Mutating a nanobody against a head decoration protein

The target is a head decoration protein from Pseudomonadota: MYAQIKTEGTYTPDALFAGETDDVVAKKIVVLGGGGVLARGAVLGKITASGKLVLSVSAANDGSEVPYAILADDDVDASGADVEAMAYFNGPFNAAALTFGDGHTAASTFDALRDKGIFLV

The starting binder is a nanobody, numbered sequentially along its chain: QVQLVETGGGLVQPGGSLRLSCTASGFTVGTSIMTWYRQAPGKQRELVAVIYTDNDATNYTDSVRGRFTISRDNTKNMVYLQMNSLKPEDTAVYYCNVYARGSWGQGTQVTVSS

The two are predicted to dock like this:
């Protein structure tokens, strides 16, 4: 019989998570180039037409105004070309550790993120 | 050093037009997501228009729908905002910026009054 080794927790050198991370799904996404450097914990929205992600800004009108995922990688330099990065699609997050785009707050994004399984604490 | 200088603002009557210009230095406009924001007195700064790097697609806040057009001239490293059918509620200081960048220029004042 082959025993499966369970990997305990994700190493998190900062306070991004506010709870258990065993069930957190991280997936590869494309950050659209030209928006500058994004930090871990940036709240991303998805541009419907291209499927690429940018920092979610509430005044946007292309789908990206709806918070979609949380950037997992740090120092993602999308100042020129598109960048592949990892993002979290669910889990419990420390709201104070997140970066919100213009017009978004933890309070204003709570329901949209909760509907995706992303819980702000 | 990144610098953005907005020009072209002024006083205009309702229904009039203005074209704002943004001169950029220290980076390339053509490979950046470029935005126009505005801030009216007593209000938070709001996104008005964006031009993306992906096929120069554009998007606008609903209140300027059909009236404003963002564009850029990569040979001059400039961004424009053509504003038509101006209304008093368009009165604000207008700022050009790179998407999500935290530093702001002086802006250019647009005043729409009868």
């Amino acid at each position: 019989m082959y025993a499966q080794i369970k990997t305990e927790g994700t190493y998190t050198p900062d306070a991004l998570f506010a709870g258990e991370t065993d069930d957190v799904v991280a997936k590869k996404i494309v950050v659209l180039g030209g928006g500058g450097v994004l930090a871990r914990g940036a709240v991303l929205g998805k541009i419907t037409a291209s499927g690429k992600l940018v920092l979610s800004v509430s005044a946007a009108n292309d789908g990206s105004e709806v918070p979609y995922a949380i950037l997992a990688d740090d120092d993602v330099d999308a100042s020129g070309a598109d960048v592949e990065a990892m993002a979290y699609f669910n889990g419990p997050f420390n709201a104070a550790a997140l970066t919100f785009g213009d017009g978004h707050t933890a309070a204003s994004t709570f329901d949209a993120l909760r509907d995706k399984g992303i819980f702000l604490v | 050093q990144v610098q953005l200088v907005e020009t072209g603002g002024g006083l205009v009557q309702p229904g009039g037009s203005l074209r704002l210009s943004c001169t950029a230095s220290g980076f390339t406009v053509g490979t950046s997501i470029m935005t126009w924001y505005r801030q009216a007195p007593g209000k938070q700064r709001e996104l008005v228009a964006v031009i993306y790097t992906d096929n120069d697609a554009t998007n606008y806040t609903d209140s300027v729908r059909g009236r404003f057009t963002i564009s850029r001239d990569n040979t001059k490293n400039m961004v424009y905002l053509q504003m038509n059918s101006l209304k008093p509620e368009d009165t604000a200081v207008y700022y050009c910026n790179v998407y999500a960048r935290g530093s702001w220029g002086q802006g250019t004042q647009v005043t729409v009054s009868s």

All structures and outcomes here are computed predictions, with no binding measured.

When you put S32→R + T53→A into the binder, predicted affinity falls sharply from the baseline, our starting design. Both positions lie in the binder's recognition loops, or CDRs. S32 in CDR1 only grazes the target's G34 and S79, while T53 in CDR2 hydrogen bonds to the backbone of target G33. Alanine lacks the hydroxyl for that bond, and arginine may crowd the loop. The mutant has no reliable placement and is dropped.

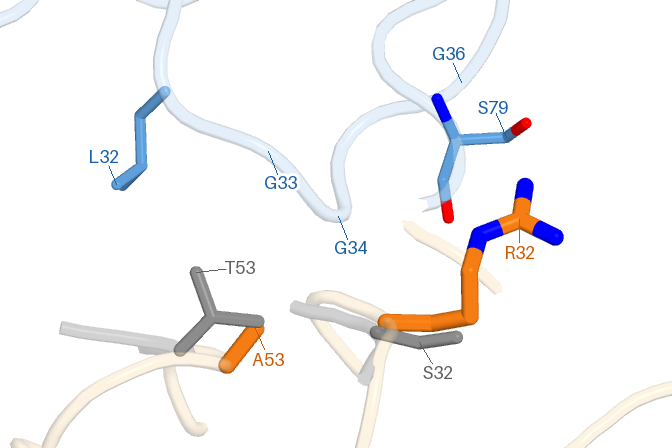
S32→R + T53→A near target G33, G34 and S79, with old side chains gray, new ones orange and target residues blue. In every panel, a dashed line is a polar contact in that particular model; a bond that most other predictions lack is treated as absent in the text.

S32→N + N59→D + Y99→H is a large predicted loss for binding. The binder's N59, in CDR2, bonds to the backbone of target N61 and rests against N61 and D62, so an aspartate there could be repelled by D62. In CDR3, Y99 covers the target's V54, L55 and V57, a greasy patch that probably suits histidine less. The mutant's position is too uncertain to test either idea.

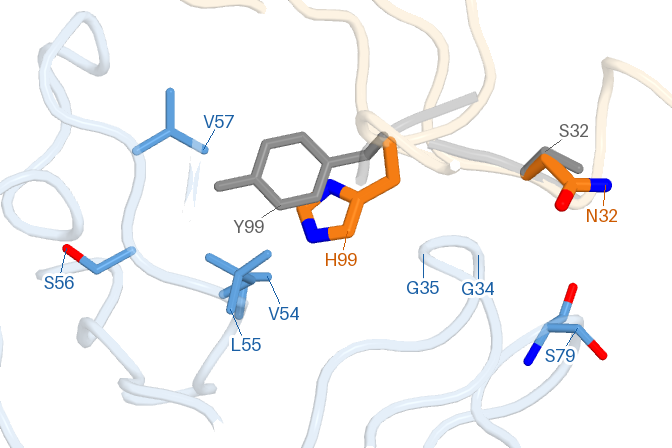
Y99→H and S32→N on the baseline pose, near target G34, V54, L55 and V57.

Compared with the baseline, I33→S + T53→S + A100→M produces much looser predicted binding. The binder's I33, in CDR1, lies across the target's L32, G33 and G34 and pairs backbones with G34. Serine could keep that hydrogen bond but offers little nonpolar surface. S53 retains a hydroxyl, while M100 needs more room than the alanine touching target L55. No convincing complex emerges.

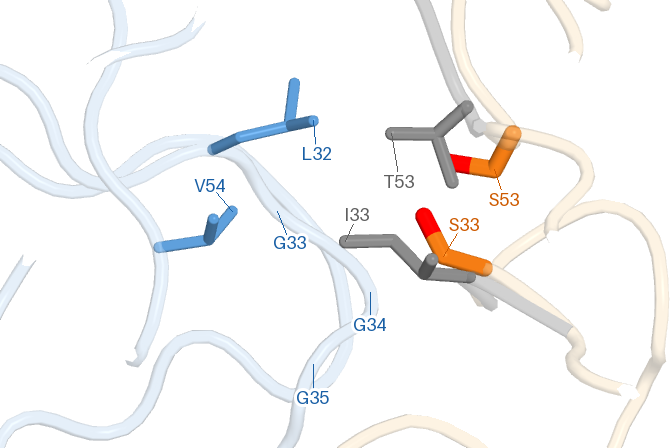
I33→S and T53→S on the baseline pose, near target L32, G33 and G34.

The predicted binding verdict on T53→D + D54→E + A100→M: much worse. The binder's D54, in CDR2, touches target L32 and forms a salt bridge with target K52. Glutamate keeps the charge but changes its reach, and an aspartate at 53 would normally be unable to donate a hydrogen bond as threonine does. With the docking unresolved, methionine's part is unknown too.

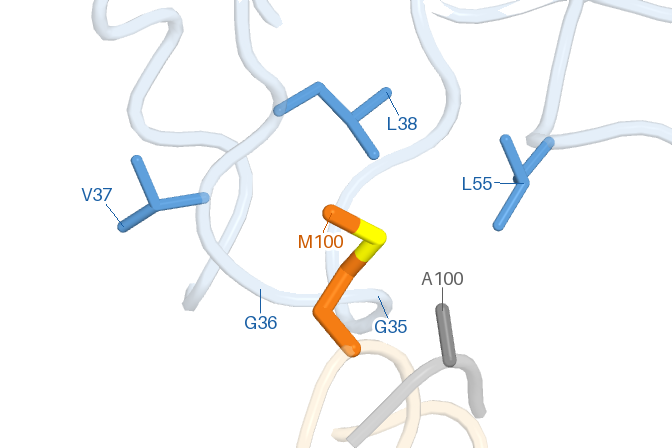
A100→M on the baseline pose, near target G35 and L55.

Put T31→L + I33→L into the binder and expected affinity drops steeply. T31 in CDR1 only brushes the target's G34, S79 and G80. Leucine at 33 is as greasy as isoleucine but branches farther from the backbone, which may spoil the fit against the target's glycines. Added bulk at 31 could also be responsible, and no dependable pose is available to tell.

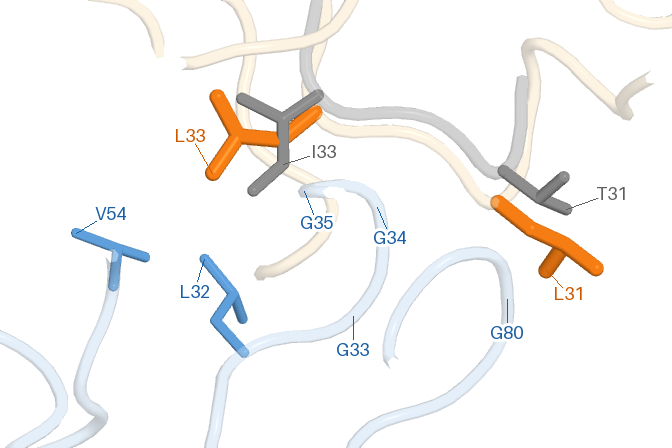
I33→L + T31→L near target L32, G33, G34 and G80.

I33→M + N59→F is a heavy loss for modelled binding. Methionine replaces the binder's compact contact on target L32 to G34 with a long, flexible chain. Phenylalanine cannot make the side-chain hydrogen bonds that the target's polar N61 and D62 invite. Either might explain why the mutant finds no clear seat.

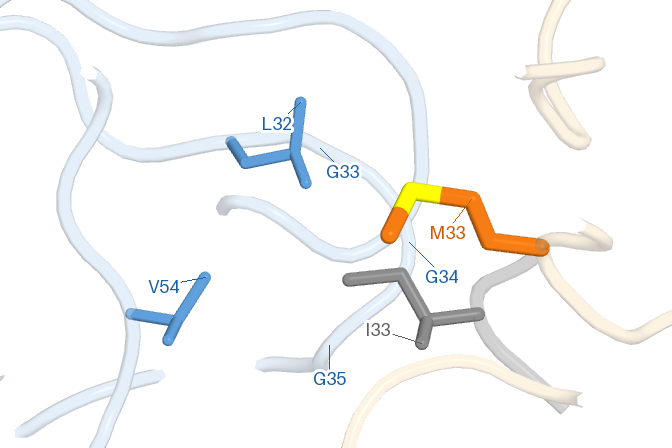
I33→M near target L32, G33 and G34.

Against the baseline, S32→Y + D54→V gives far weaker predicted binding. Valine might still touch target L32, but it cannot pair with the positive charge of target K52. Tyrosine adds a large ring where the binder's serine hardly meets the target. The model cannot place this mutant with confidence, and the starting design stays the baseline.

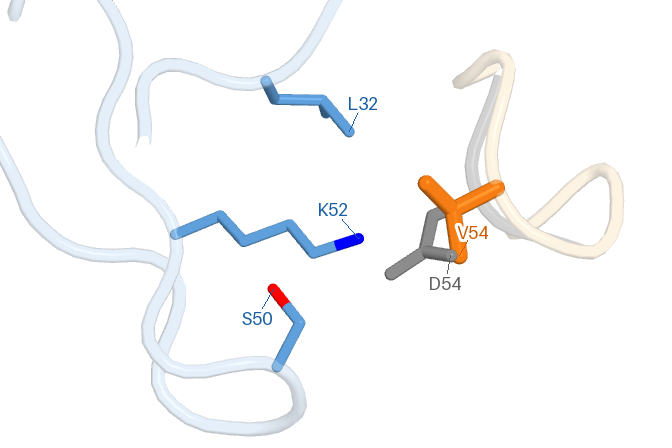
D54→V on the baseline pose, near target L32, S50 and K52.

The predicted verdict for N59→H + G102→N: binding improves. H59 keeps asparagine's contacts with target N61 and D62 and adds another hydrogen bond to N61, which the binder's framework T61 now bonds to as well. In CDR3, the binder's N102 reaches the target's D102, where glycine made no lasting contact.

The binder's L47 leaves target A59, and Y99 stops packing against target L55 while still bonding to its backbone. The new polar contacts seem to outweigh these losses. Both mutations join the baseline.

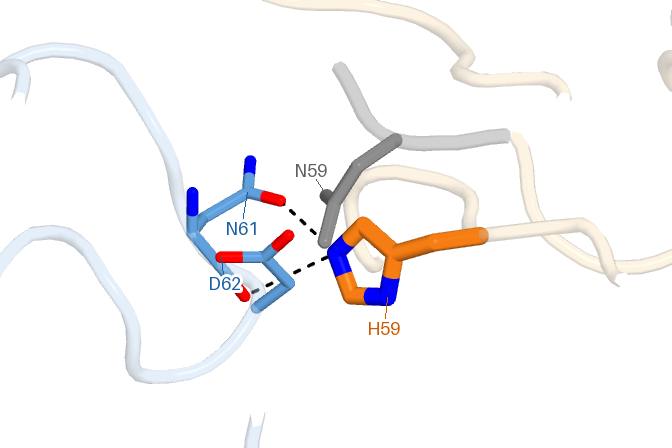
N59→H beside target N61 and D62.

With S32→L + Y99→S in the binder, computed affinity plunges. The baseline's Y99 lies on the target's V54 and V57 and hydrogen bonds to S64 and the L55 backbone. Serine is probably too short to span that surface, and leucine may crowd the light touch on target G34. The mutant has no trustworthy pose.

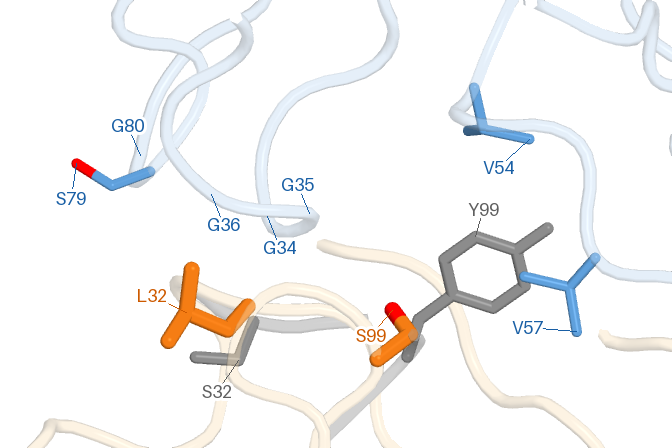
Y99→S and S32→L on the baseline pose, near target G34, V54 and V57.

S32→T + H59→N + R101→N is a predicted loss for binding. T32 skims the target much as serine does, and binder position 101, in CDR3, has no stable contact before or after. N59 keeps a hydrogen bond to target N61 but loses histidine's bond to its backbone and the packing on N61 and D62. The binder's T61 lets go too, although its L47 and Y60 regain contacts. Giving up histidine is the likeliest cost, and the baseline stands.

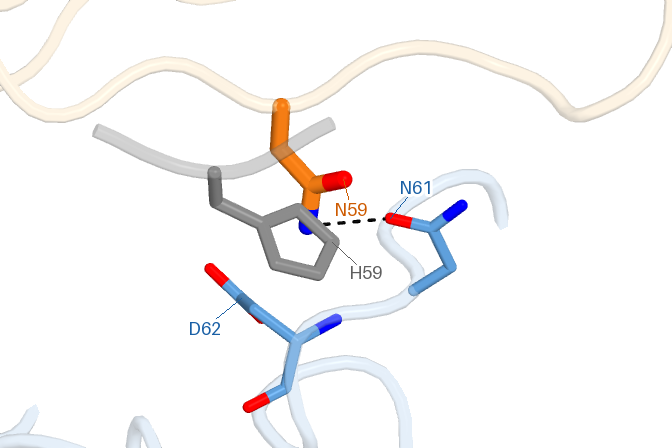
H59→N beside target N61 and D62.

Next to the baseline, S32→G + Y52→I yields much looser modelled binding. The binder's Y52, in CDR2, does two jobs, packing against the target's L32 and I47 and hydrogen bonding to D62. Isoleucine is nonpolar but lacks both the reach and the hydroxyl, and glycine may loosen CDR1. The resulting docking is unreliable.

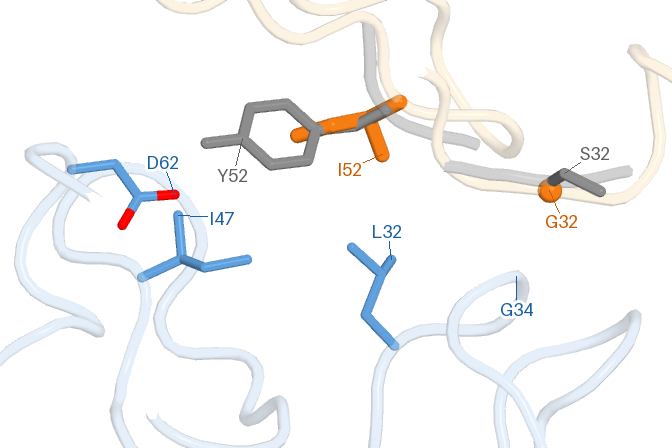
Y52→I and S32→G on the baseline pose, near target L32, G34, I47 and D62.

The computed binding verdict on Y52→D + Y99→F: far worse. Aspartate removes the binder's ring from target L32 and I47 and brings a negative charge toward target D62. Phenylalanine keeps the ring at 99 but loses the hydroxyl that presumably bonds to target S64. The first change looks harsher, though without a credible pose that is only chemical reasoning.

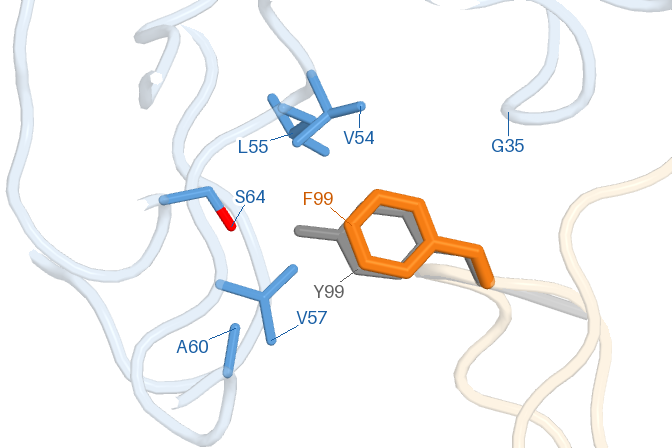
Y99→F on the baseline pose, near target V54, L55, V57 and S64.

When T31→H + Y52→W goes into the binder, predicted affinity falls a long way. Tryptophan is aromatic and can donate a hydrogen bond, but its shape may not let it reach target D62 while fitting against L32 and I47. Histidine also enlarges a residue at the rim, near target S79 and G80. The mutant's placement is uncertain, and the baseline is unchanged.

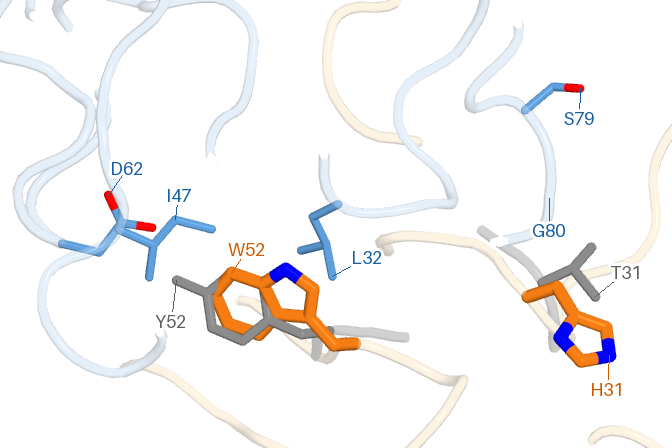
Y52→W + T31→H on the baseline pose, near target L32, I47, D62, S79 and G80.

S32→T + Y99→W is a predicted gain for binding. W99 keeps tyrosine's packing on the target's V54 and V57 and its bond to the L55 backbone. It gives up the bond to target S64 but extends onto A60. Since T32 only grazes target G34, as serine does, the broader ring is the more plausible source of the gain. Both mutations carry forward.

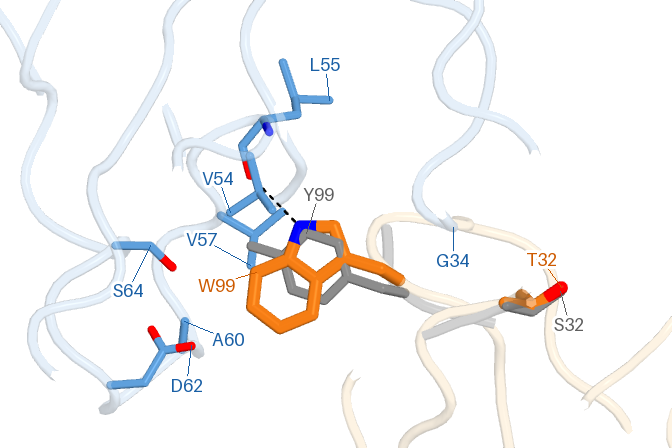
Y99→W + S32→T near target G34, V54, L55, V57, A60 and S64.

Compared with this baseline, T31→R + I33→V + T53→Y produces far looser predicted binding. Valine trims the binder's contact with target L32 and G34. Tyrosine puts a ring where T53 nestles against target G33 and bonds to its backbone, and arginine adds bulk and charge at the rim. The glycine loop may demand a closer fit than this, but no firm pose confirms it. The mutant is set aside.

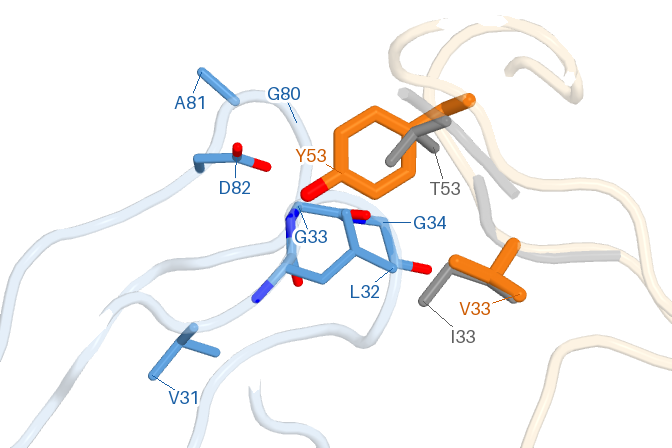
I33→V and T53→Y on the baseline pose, near target L32, G33 and G34.

The predicted binding verdict for H59→N + W99→Y + N102→K: much worse. N59 keeps the hydrogen bonds to target N61 but no longer packs on N61 and D62, and Y99 falls short of target A60. The binder's T61 and A100 also lose contacts, while its L47 returns to target A59. K102 does press against the target's D102, yet that attractive pairing of charges apparently cannot offset the rest. The baseline holds.

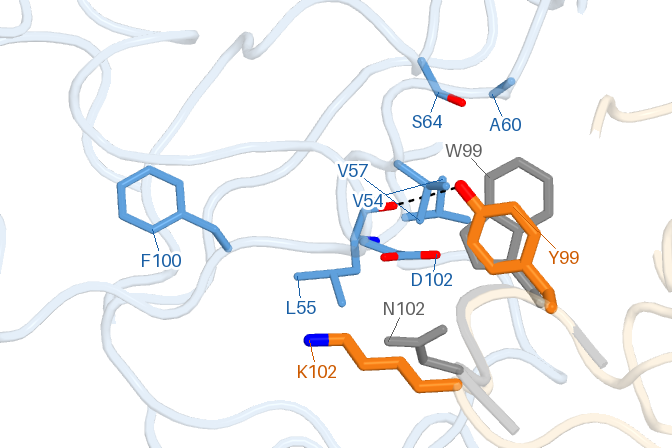
W99→Y and N102→K near target V54, V57, A60 and D102.

Put T28→S + A100→T + R101→N into the binder and predicted affinity rises. Position 28, in CDR1, has no lasting target contact either way. T100 trades alanine's packing on target L55 for light touches on G35, L55 and D102. N101 now packs against target D102, which arginine did not. R101→N made no such contact in the earlier mutant, so its surroundings probably matter. All three mutations are kept.

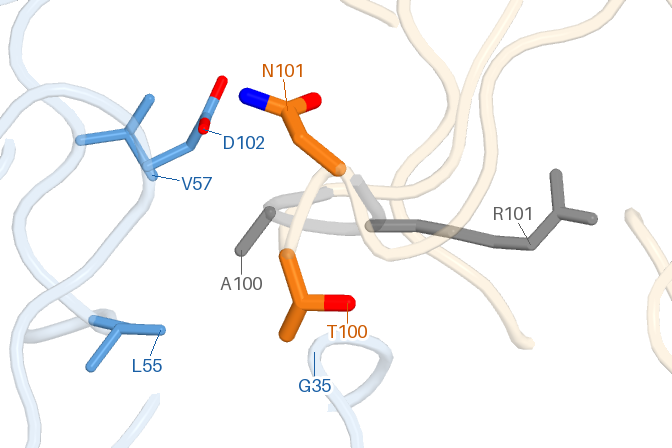
A100→T and R101→N near target G35, L55, V57 and D102.

That mutant is the best overall, with a confidently modelled interface and far better predicted binding than the start: QVQLVETGGGLVQPGGSLRLSCTASGFSVGTTIMTWYRQAPGKQRELVAVIYTDNDATHYTDSVRGRFTISRDNTKNMVYLQMNSLKPEDTAVYYCNVWTNNSWGQGTQVTVSS

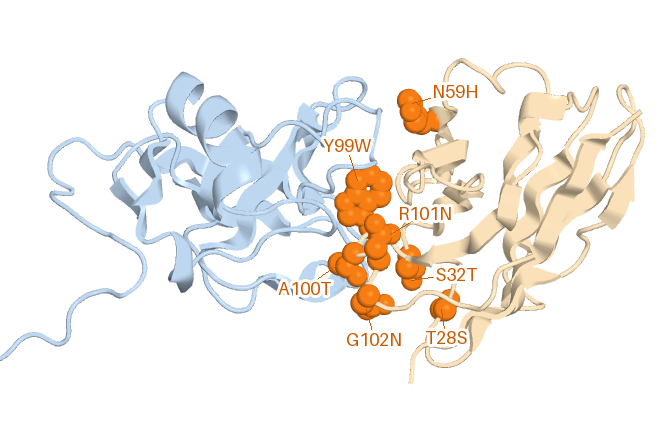
The final complex, with the target pale blue, the binder pale orange and side chains that differ from the start as orange spheres.

So what does this target want? Mutations always came in groups, so the lessons for single positions are inferences. Around the target's L32 to G34 loop, the predictions favor the binder's original residues: branched, nonpolar I33 and small, hydrogen-bonding T53. Beside them, Y52 supplies a ring for target L32 and I47 and a hydroxyl for D62, and acidic D54 meets target K52. Every mutant that altered any of these four fared far worse.

Elsewhere, the predictions favor histidine at binder position 59, which both packs and hydrogen bonds at the target's N61 and D62, and tryptophan at 99, which spans target V54, V57 and A60. Neutral polar residues at binder positions 100 to 102 suit the area near target D102, with N101 making the contact. The framework helps as well, with Y37 on target A59, L47 on A60 and N61, and T61 bonded to N61.

The predictions argue against bulky residues at binder positions 31 and 32, methionine at 100, a smaller side chain at 99, and negative charge at 52 or 59, where it would face the target's D62.